The target was a flavodoxin domain-containing protein from a Chloroflexota bacterium, and its sequence may represent a single domain: MRRVLVVHASRHGGTAGIAEKIGAVLRADGVDAVVEPAARMPDPSDFDACVIGAGVYMGSWVKDGVDYLERYAPRLAGRPVWLFSSGPLPGSSKEAVDADDPYEGALGPAEGPGSGGRKKVEALSALFGPREHHVFQGAYDPKDPPKTISERLVRLMPASKDILPPGDFRDWDAIAAWAHRIASEVAQPVPLG

The starting design was a helical minibinder of 86 residues: MFDFKILSEPPSTRKEFADQMVELRKLVKKAQNGGFEEVLNELIKGMASLKNKEETIRFFLSLGESGVLEEMSDEDFEEWIKKLRQ

Structure prediction before any mutation:
Amino acid sequence: MRRVLVVHASRHGGTAGIAEKIGAVLRADGVDAVVEPAARMPDPSDFDACVIGAGVYMGSWVKDGVDYLERYAPRLAGRPVWLFSSGPLPGSSKEAVDADDPYEGALGPAEGPGSGGRKKVEALSALFGPREHHVFQGAYDPKDPPKTISERLVRLMPASKDILPPGDFRDWDAIAAWAHRIASEVAQPVPLG
Amino acid sequence: MFDFKILSEPPSTRKEFADQMVELRKLVKKAQNGGFEEVLNELIKGMASLKNKEETIRFFLSLGESGVLEEMSDEDFEEWIKKLRQ
């Protein structure tokens, strides 16, 4: 049985939910999938392949995702790796990941401190050459407690109710289809030509 | 009284963005240090006068979720601002 590590980094659980769905689909397809948060620094060395995903805010991966790549990117070389990104609002993760310019799509520069800016993630991932970097839509739940004072301030402003629509925008069929393809790829022997 | 003009337009330069981050961090620090209700009331009042409320609210939410305004050390923040101004 192939063993796959699924690593996730998020502030509000939306990316964690995607990672858990990927793990469930991999298991249903006969893969030994282990899902872990990036903050636990799970060692990829005992796994045949990895799936690594993070939430995107201001065009940057959350810090835990970048820290994970900084620590383990050299050890990921020579094994299959898939990356994914998601953001809390419609379109936010696609703009942050698909843009060629680090300032495009997000409200700020990708070069923030300890940053998960697109260039930083690309540089680290060049060490192992991911098979794909997929972009998924995320979710925004205003009942989930704010993690920062800034979030709390914004959520308490009356205008925010009309501007920040709650919702789960995750396309669970697309996520499942992607995970099925990963399962198929990790099960295949090296092509004979 | 906080002047929301610094938030009323998207920054057109790295320097303008850096200036915005410095001012927003001061505001958030004030809210952390016993000024939360004062800051909230000023934000509500300032937001009422802005034409681009949606862009400003999405911008501030994204900054808050990134953690750059309150989770970075002063040393890391100053280094980041220095790089932005280059």

The site centered on a largely hydrophobic stretch of the target running from Thr148 to Leu164, flanked by loops bearing Arg11, Tyr57, Met58 and Pro113. The binder's second helix lay against the target's Leu153, Leu156 and Met157, while its third helix reached from that stretch across to Tyr57 and Met58. Every structure and every effect on binding described here was computed by a predictive model, not measured.

The first design changed leucine 40 to isoleucine and glutamate 71 to glutamine. Leu40, in the binder's second helix, had rested on the target's Leu153 and Leu156, while Glu71, in the loop after the third helix, had formed a salt bridge with the target's Arg11. The pair scored below the starting design and was dropped. The binder could no longer be placed reliably, so losing the charge pair and moving a side-chain branch closer to the helix backbone both remained possible causes.

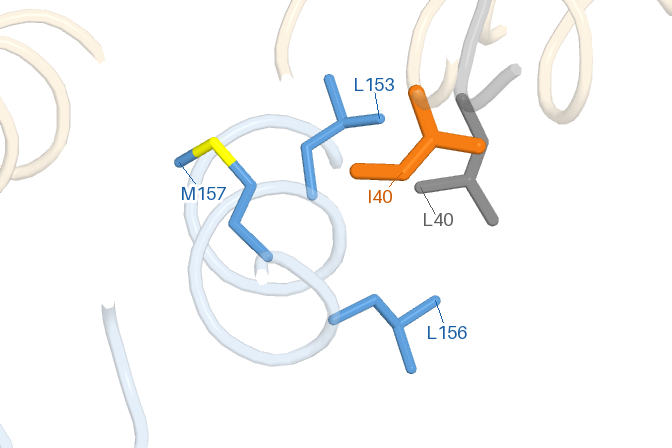
Leucine 40 to isoleucine, with the old side chain in gray, the new one in orange, and the target's Leu153, Leu156 and Met157 in blue. In every panel, a dashed line is a polar contact in that particular model; the text follows the consensus of the predictions, so the two can differ.

The next design changed phenylalanine 36 to glycine. This second-helix ring had touched the target's Ile149, Arg152, Leu153 and Leu156. The edit was disfavored by the calculation, and the binding arrangement became uncertain. Glycine has no side chain and tends to loosen helices, so it probably cost both packing and local stability.

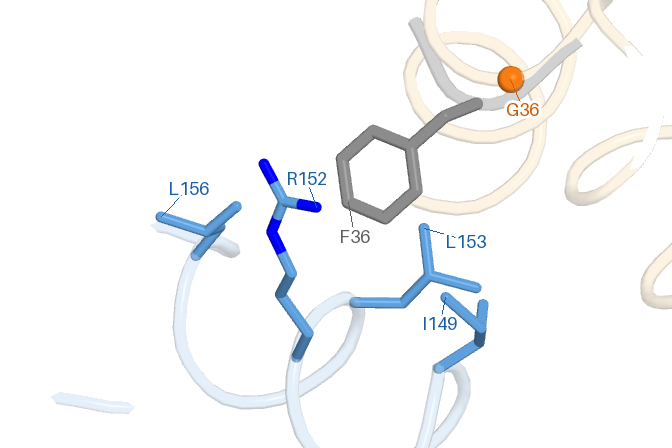
Phenylalanine 36 to glycine, laid onto the earlier pose beside the target's Ile149, Arg152, Leu153 and Leu156.

Again from the starting design, glutamine 32 to aspartate was combined with glutamate 70 to asparagine. Gln32, in the binder's first helix, had leaned on the target's Ile149, and the loop residue Glu70 had hydrogen-bonded to the target's Thr148 and Ser150 and the backbone of Ile149 and Ser150. The edits were expected to hurt. No dependable pose emerged, but both replacements were shorter and may have failed to reach those partners.

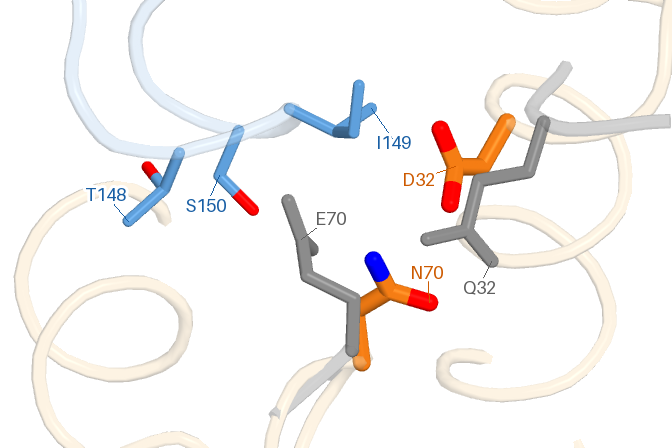
Glutamine 32 to aspartate and glutamate 70 to asparagine, near the target's Thr148, Ile149 and Ser150.

Another design changed glutamate 71 to aspartate and tryptophan 80 to tyrosine. The binder's Glu71 had paired with the target's Arg11, and Trp80, in the fourth helix, had touched the target's Pro113 and hydrogen-bonded to its Glu111 backbone. This design scored below the start, with its placement unresolved. Although each edit kept the general chemistry, either may have misplaced a polar group.

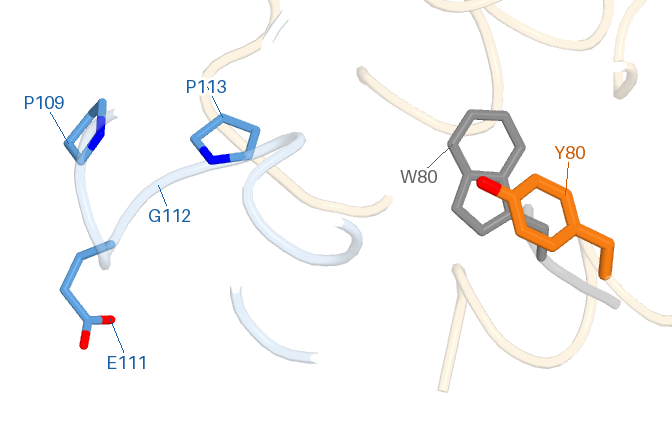
Tryptophan 80 to tyrosine, with the target's Pro109, Glu111, Gly112 and Pro113.

Leucine 43 to phenylalanine came next, along with glutamate 71 to arginine. Leu43, in the second helix, had contacted the target's Leu153, and Glu71 had faced the target's Arg11. The calculation disfavored the pair and gave no trustworthy pose, so the starting design stood. Repulsion between two arginines or crowding by the ring could have been responsible. All three designs altering the binder's Glu71 had fared worse, but each had carried a second edit.

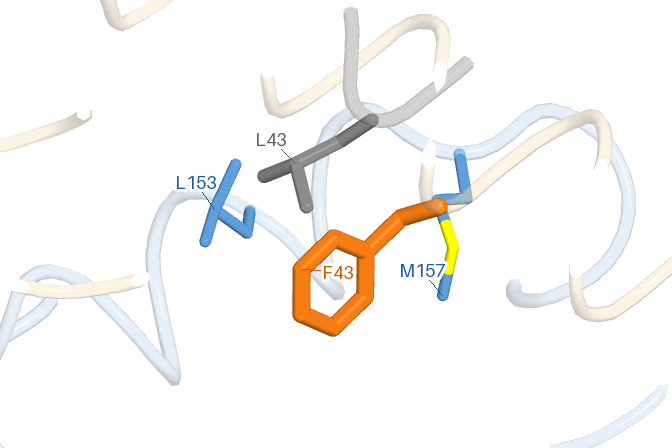
Leucine 43 to phenylalanine, beside the target's Leu153 and Met157.

The following design changed serine 62 to aspartate in the third helix, where the serine had hydrogen-bonded to the backbone of the target's Met58. It scored far above the start and became the best design so far. Asp62 still bonded to that backbone and also pressed against the target's Tyr57 and Met58. A carboxylate is a strong hydrogen-bond acceptor, and it plausibly anchored the helix more firmly to this loop.

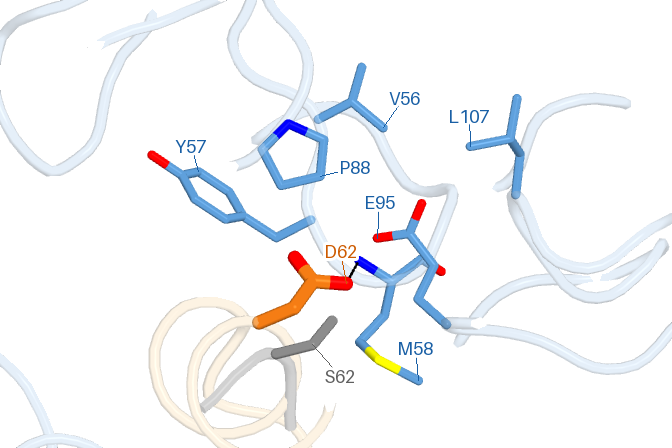
Serine 62 to aspartate, among target residues including Tyr57, Met58 and Glu95.

With Asp62 retained, isoleucine 44 to leucine was paired with glutamate 65 to leucine. Ile44, in the second helix, had touched the target's Met157 and Pro158. Glu65, in the third, had lain against the target's His12, Tyr57 and similarly charged Glu151. The design was favored by the calculation, and both edits were carried forward. Leu65 kept a backbone hydrogen bond to the target's Arg11 and nestled among its Tyr57, Leu89, Glu151 and Leu164, while Leu44 touched only the target's Pro158. Trading charge repulsion for hydrophobic packing at position 65 was a likely explanation, though neither edit was tested alone.

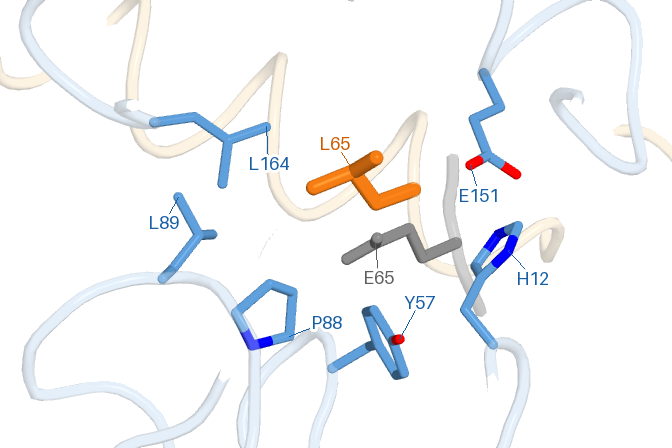
Glutamate 65 to leucine, with target residues including Tyr57, Leu89, Glu151 and Leu164.

The next design changed aspartate 62 to valine and serine 66 to isoleucine, both in the third helix. Asp62 had held the target's Met58 backbone and touched its Tyr57 and Leu89, despite the nearby negative charge of its Glu95. Ser66 had sat against the target's Tyr57 and made a backbone hydrogen bond to its Arg11. The pair was expected to hurt greatly, and no reliable pose remained. Valine's side chain cannot hydrogen-bond, and isoleucine may have been too bulky for the serine's place.

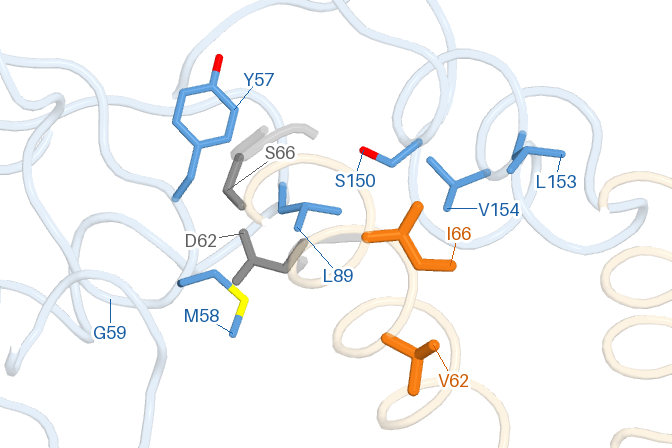
Aspartate 62 to valine and serine 66 to isoleucine, laid onto the earlier pose near the target's Tyr57, Met58, Leu89 and Val154.

In the same helix, phenylalanine 60 to tyrosine was tried with leucine 63 to alanine. The old residues had touched the target's Met157 and Met58, respectively. The result scored below the best design so far. Tyr60 only grazed the target's Val154, while Ala63 still reached Met58. A hydroxyl in nonpolar surroundings or thinner coverage of the methionine might have accounted for the decline.

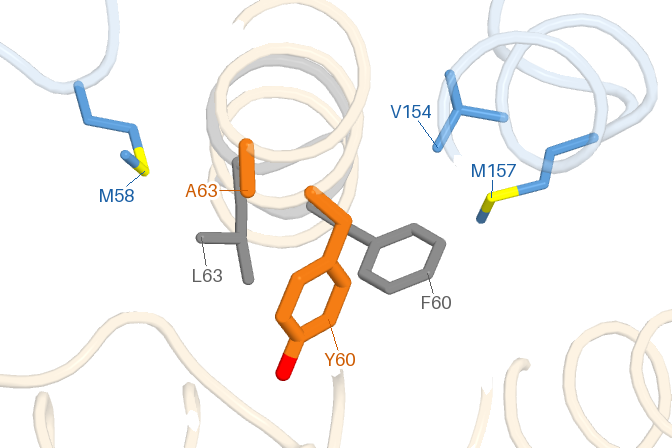
Phenylalanine 60 to tyrosine and leucine 63 to alanine, with the target's Met58, Val154 and Met157.

Valine 22 to isoleucine altered a first-helix residue that had made no lasting contact with the target. The design scored about level with the best design so far, and the edit was not kept. Ile22 also stayed clear of the interface, which probably explained why the extra carbon mattered so little.

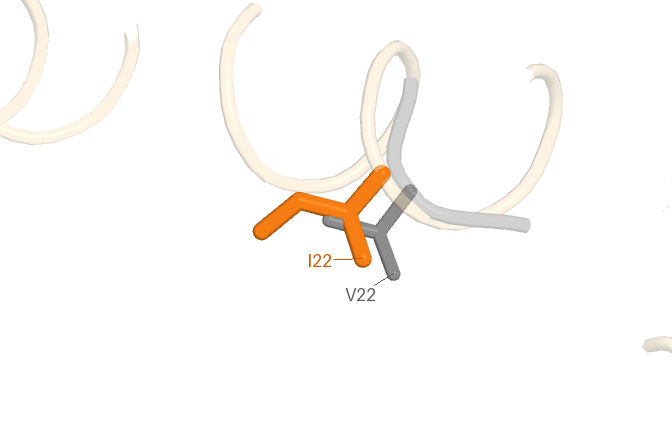
Valine 22 to isoleucine, with no target residue near enough to be drawn.

Another design changed leucine 61 to tyrosine and valine 68 to methionine. Leu61, in the third helix, had fitted among the target's Val154, Ser160 and Ile163, and Val68, in the following loop, had touched the target's Pro109. The calculation strongly disfavored the pair. The binder adopted a different pose, with Tyr61 against the target's Met58 and Gly59 and bonded to its Glu104 and Gly105 backbone, while Met68 merely brushed the target's Lys120. The ring may not have fitted the leucine's niche, although methionine could also have contributed.

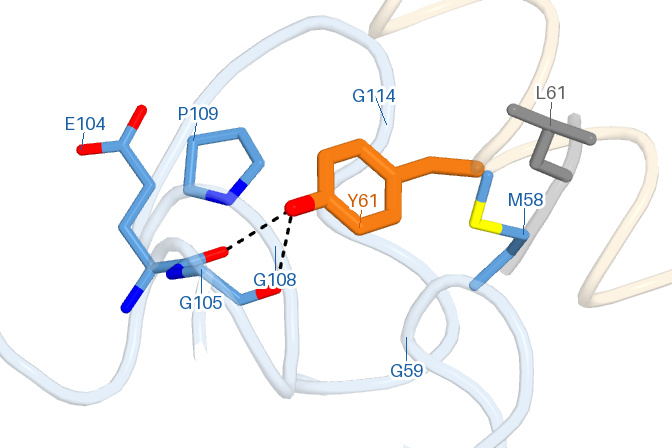
Leucine 61 to tyrosine, with the old binder laid onto the new pose near the target's Met58, Gly59, Glu104 and Gly105.

Valine 28 to lysine was then combined with phenylalanine 36 to tyrosine. Val28, in the first helix, had lightly touched the target's Ile149 and Ser150, and Phe36 had spanned the target's Ile149, Arg152, Leu153 and Leu156. This scored far below the best design so far. Lys28 lay on the target's Ile149, but Tyr36 kept only Ile149 and Leu153 as partners, and the binder's Val39 lost its hold on Leu153. Both edits added polarity around a hydrophobic patch, which probably suited it poorly.

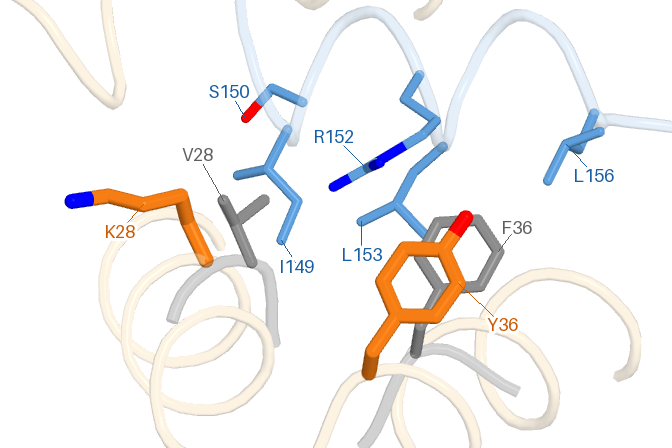
Valine 28 to lysine and phenylalanine 36 to tyrosine, with the target's Ile149, Ser150, Arg152, Leu153 and Leu156.

The next design changed aspartate 62 to serine and serine 66 to asparagine. Both old residues had contacted the target's Tyr57, with hydrogen bonds to its Met58 and Arg11, respectively. The edits were expected to hurt substantially. The binder shifted, and neither new residue kept a stable contact. This agreed with the earlier benefit of Asp62, but the asparagine's share could not be separated.

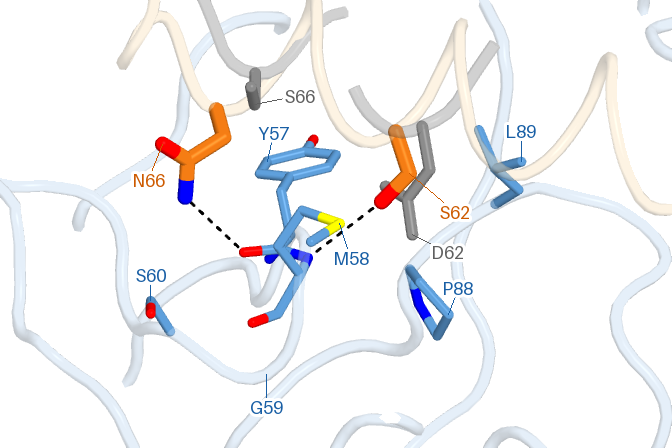
Aspartate 62 to serine and serine 66 to asparagine, near the target's Tyr57, Met58, Gly59 and Leu89.

Serine 66 to isoleucine was then made alone, replacing the small side chain beside the target's Tyr57. It was strongly disfavored by the calculation, and the binder had no clear placement. This edit was therefore enough for a large predicted loss even with the binder's Asp62 present. Since both replacements tried here were larger than serine, a lack of room seemed likely.

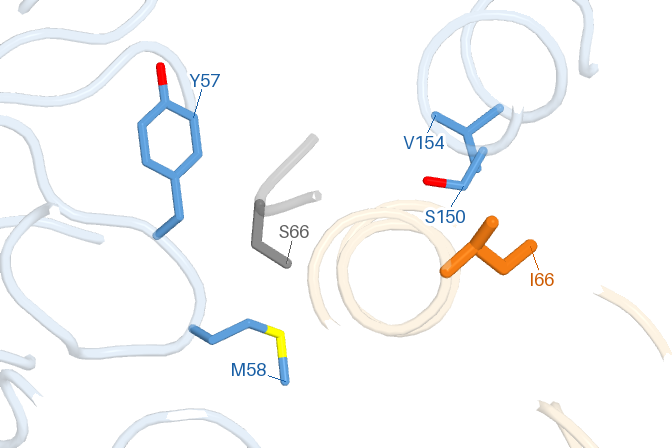
Serine 66 to isoleucine, laid onto the earlier pose beside the target's Tyr57, Met58, Ser150 and Val154.

Isoleucine 57 to methionine was paired with phenylalanine 60 to tryptophan. In the third helix, Ile57 had touched the target's Ala159 and Ile163, and Phe60 the target's Met157. The pair was expected to help, and this became the best design so far. Met57 kept the isoleucine's partners and joined Trp60 on the target's Met157. Farther away, the binder's Arg14 gained a hydrogen bond to the target's Glu104 backbone, and the binder's Phe17 met the target's Tyr103. A flexible chain and a broader ring may together have fitted the hydrophobic surface more fully.

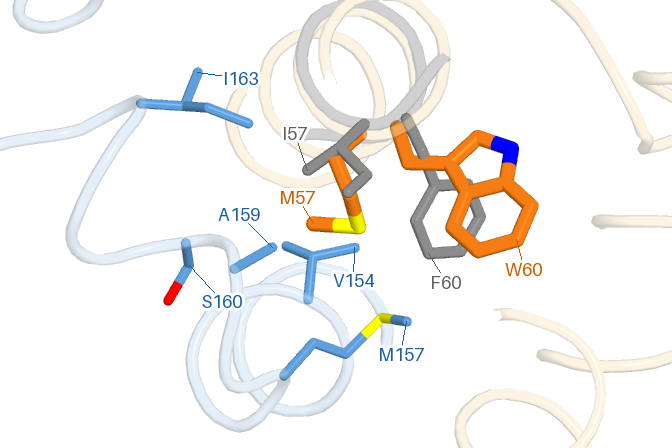
Isoleucine 57 to methionine and phenylalanine 60 to tryptophan, with the target's Val154, Met157, Ala159, Ser160 and Ile163.

On that background came proline 11 to aspartate, in the loop before the first helix. The proline had rested on the target's Tyr103 and hydrogen-bonded to it through its own backbone. The design scored far below the best design so far. Asp11 made no persistent contact, and the binder's Arg14 and Phe17 lost their newly gained interactions. Proline's rigid, nonpolar ring probably helped hold this edge of the interface in place.

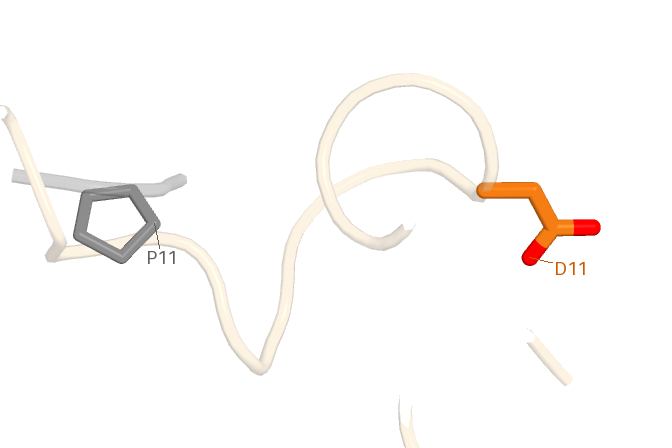
Proline 11 to aspartate, with the old binder laid onto the new pose and no target residue close enough to show.

The best design overall combined isoleucine 44 to leucine, isoleucine 57 to methionine, phenylalanine 60 to tryptophan, serine 62 to aspartate and glutamate 65 to leucine. It scored far above the start, with a confidently predicted interface. Its sequence was: MFDFKILSEPPSTRKEFADQMVELRKLVKKAQNGGFEEVLNELLKGMASLKNKEETMRFWLDLGLSGVLEEMSDEDFEEWIKKLRQ

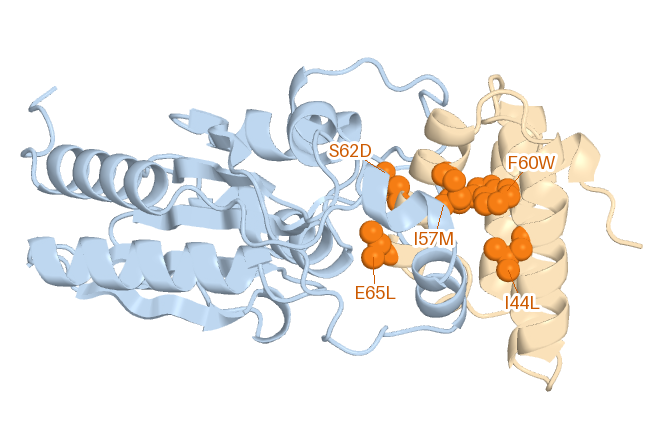
The whole final complex, with the target in pale blue, the binder in pale orange and the side chains that differ from the start as orange spheres.

Against this target, the predictions favored a broad nonpolar face over the stretch from Ile149 to Leu164, supplied by the binder's Phe36, Leu40, Leu43, Leu44, Met57, Trp60 and Leu61. The clearest single gain was aspartate at binder position 62, bonded to the target's Met58 backbone. Single edits also supported keeping the binder's rigid Pro11, aromatic Phe36 and small Ser66. Paired edits suggested, less firmly, a hydrophobic residue in place of an acid at 65, near the target's Glu151, and glutamates at 70 and 71 to reach the target's Thr148, Ser150 and Arg11. The predictions disfavored extra bulk at binder position 66, along with designs that put tyrosine at 36, 60 or 61 or gave up the aspartate at 62.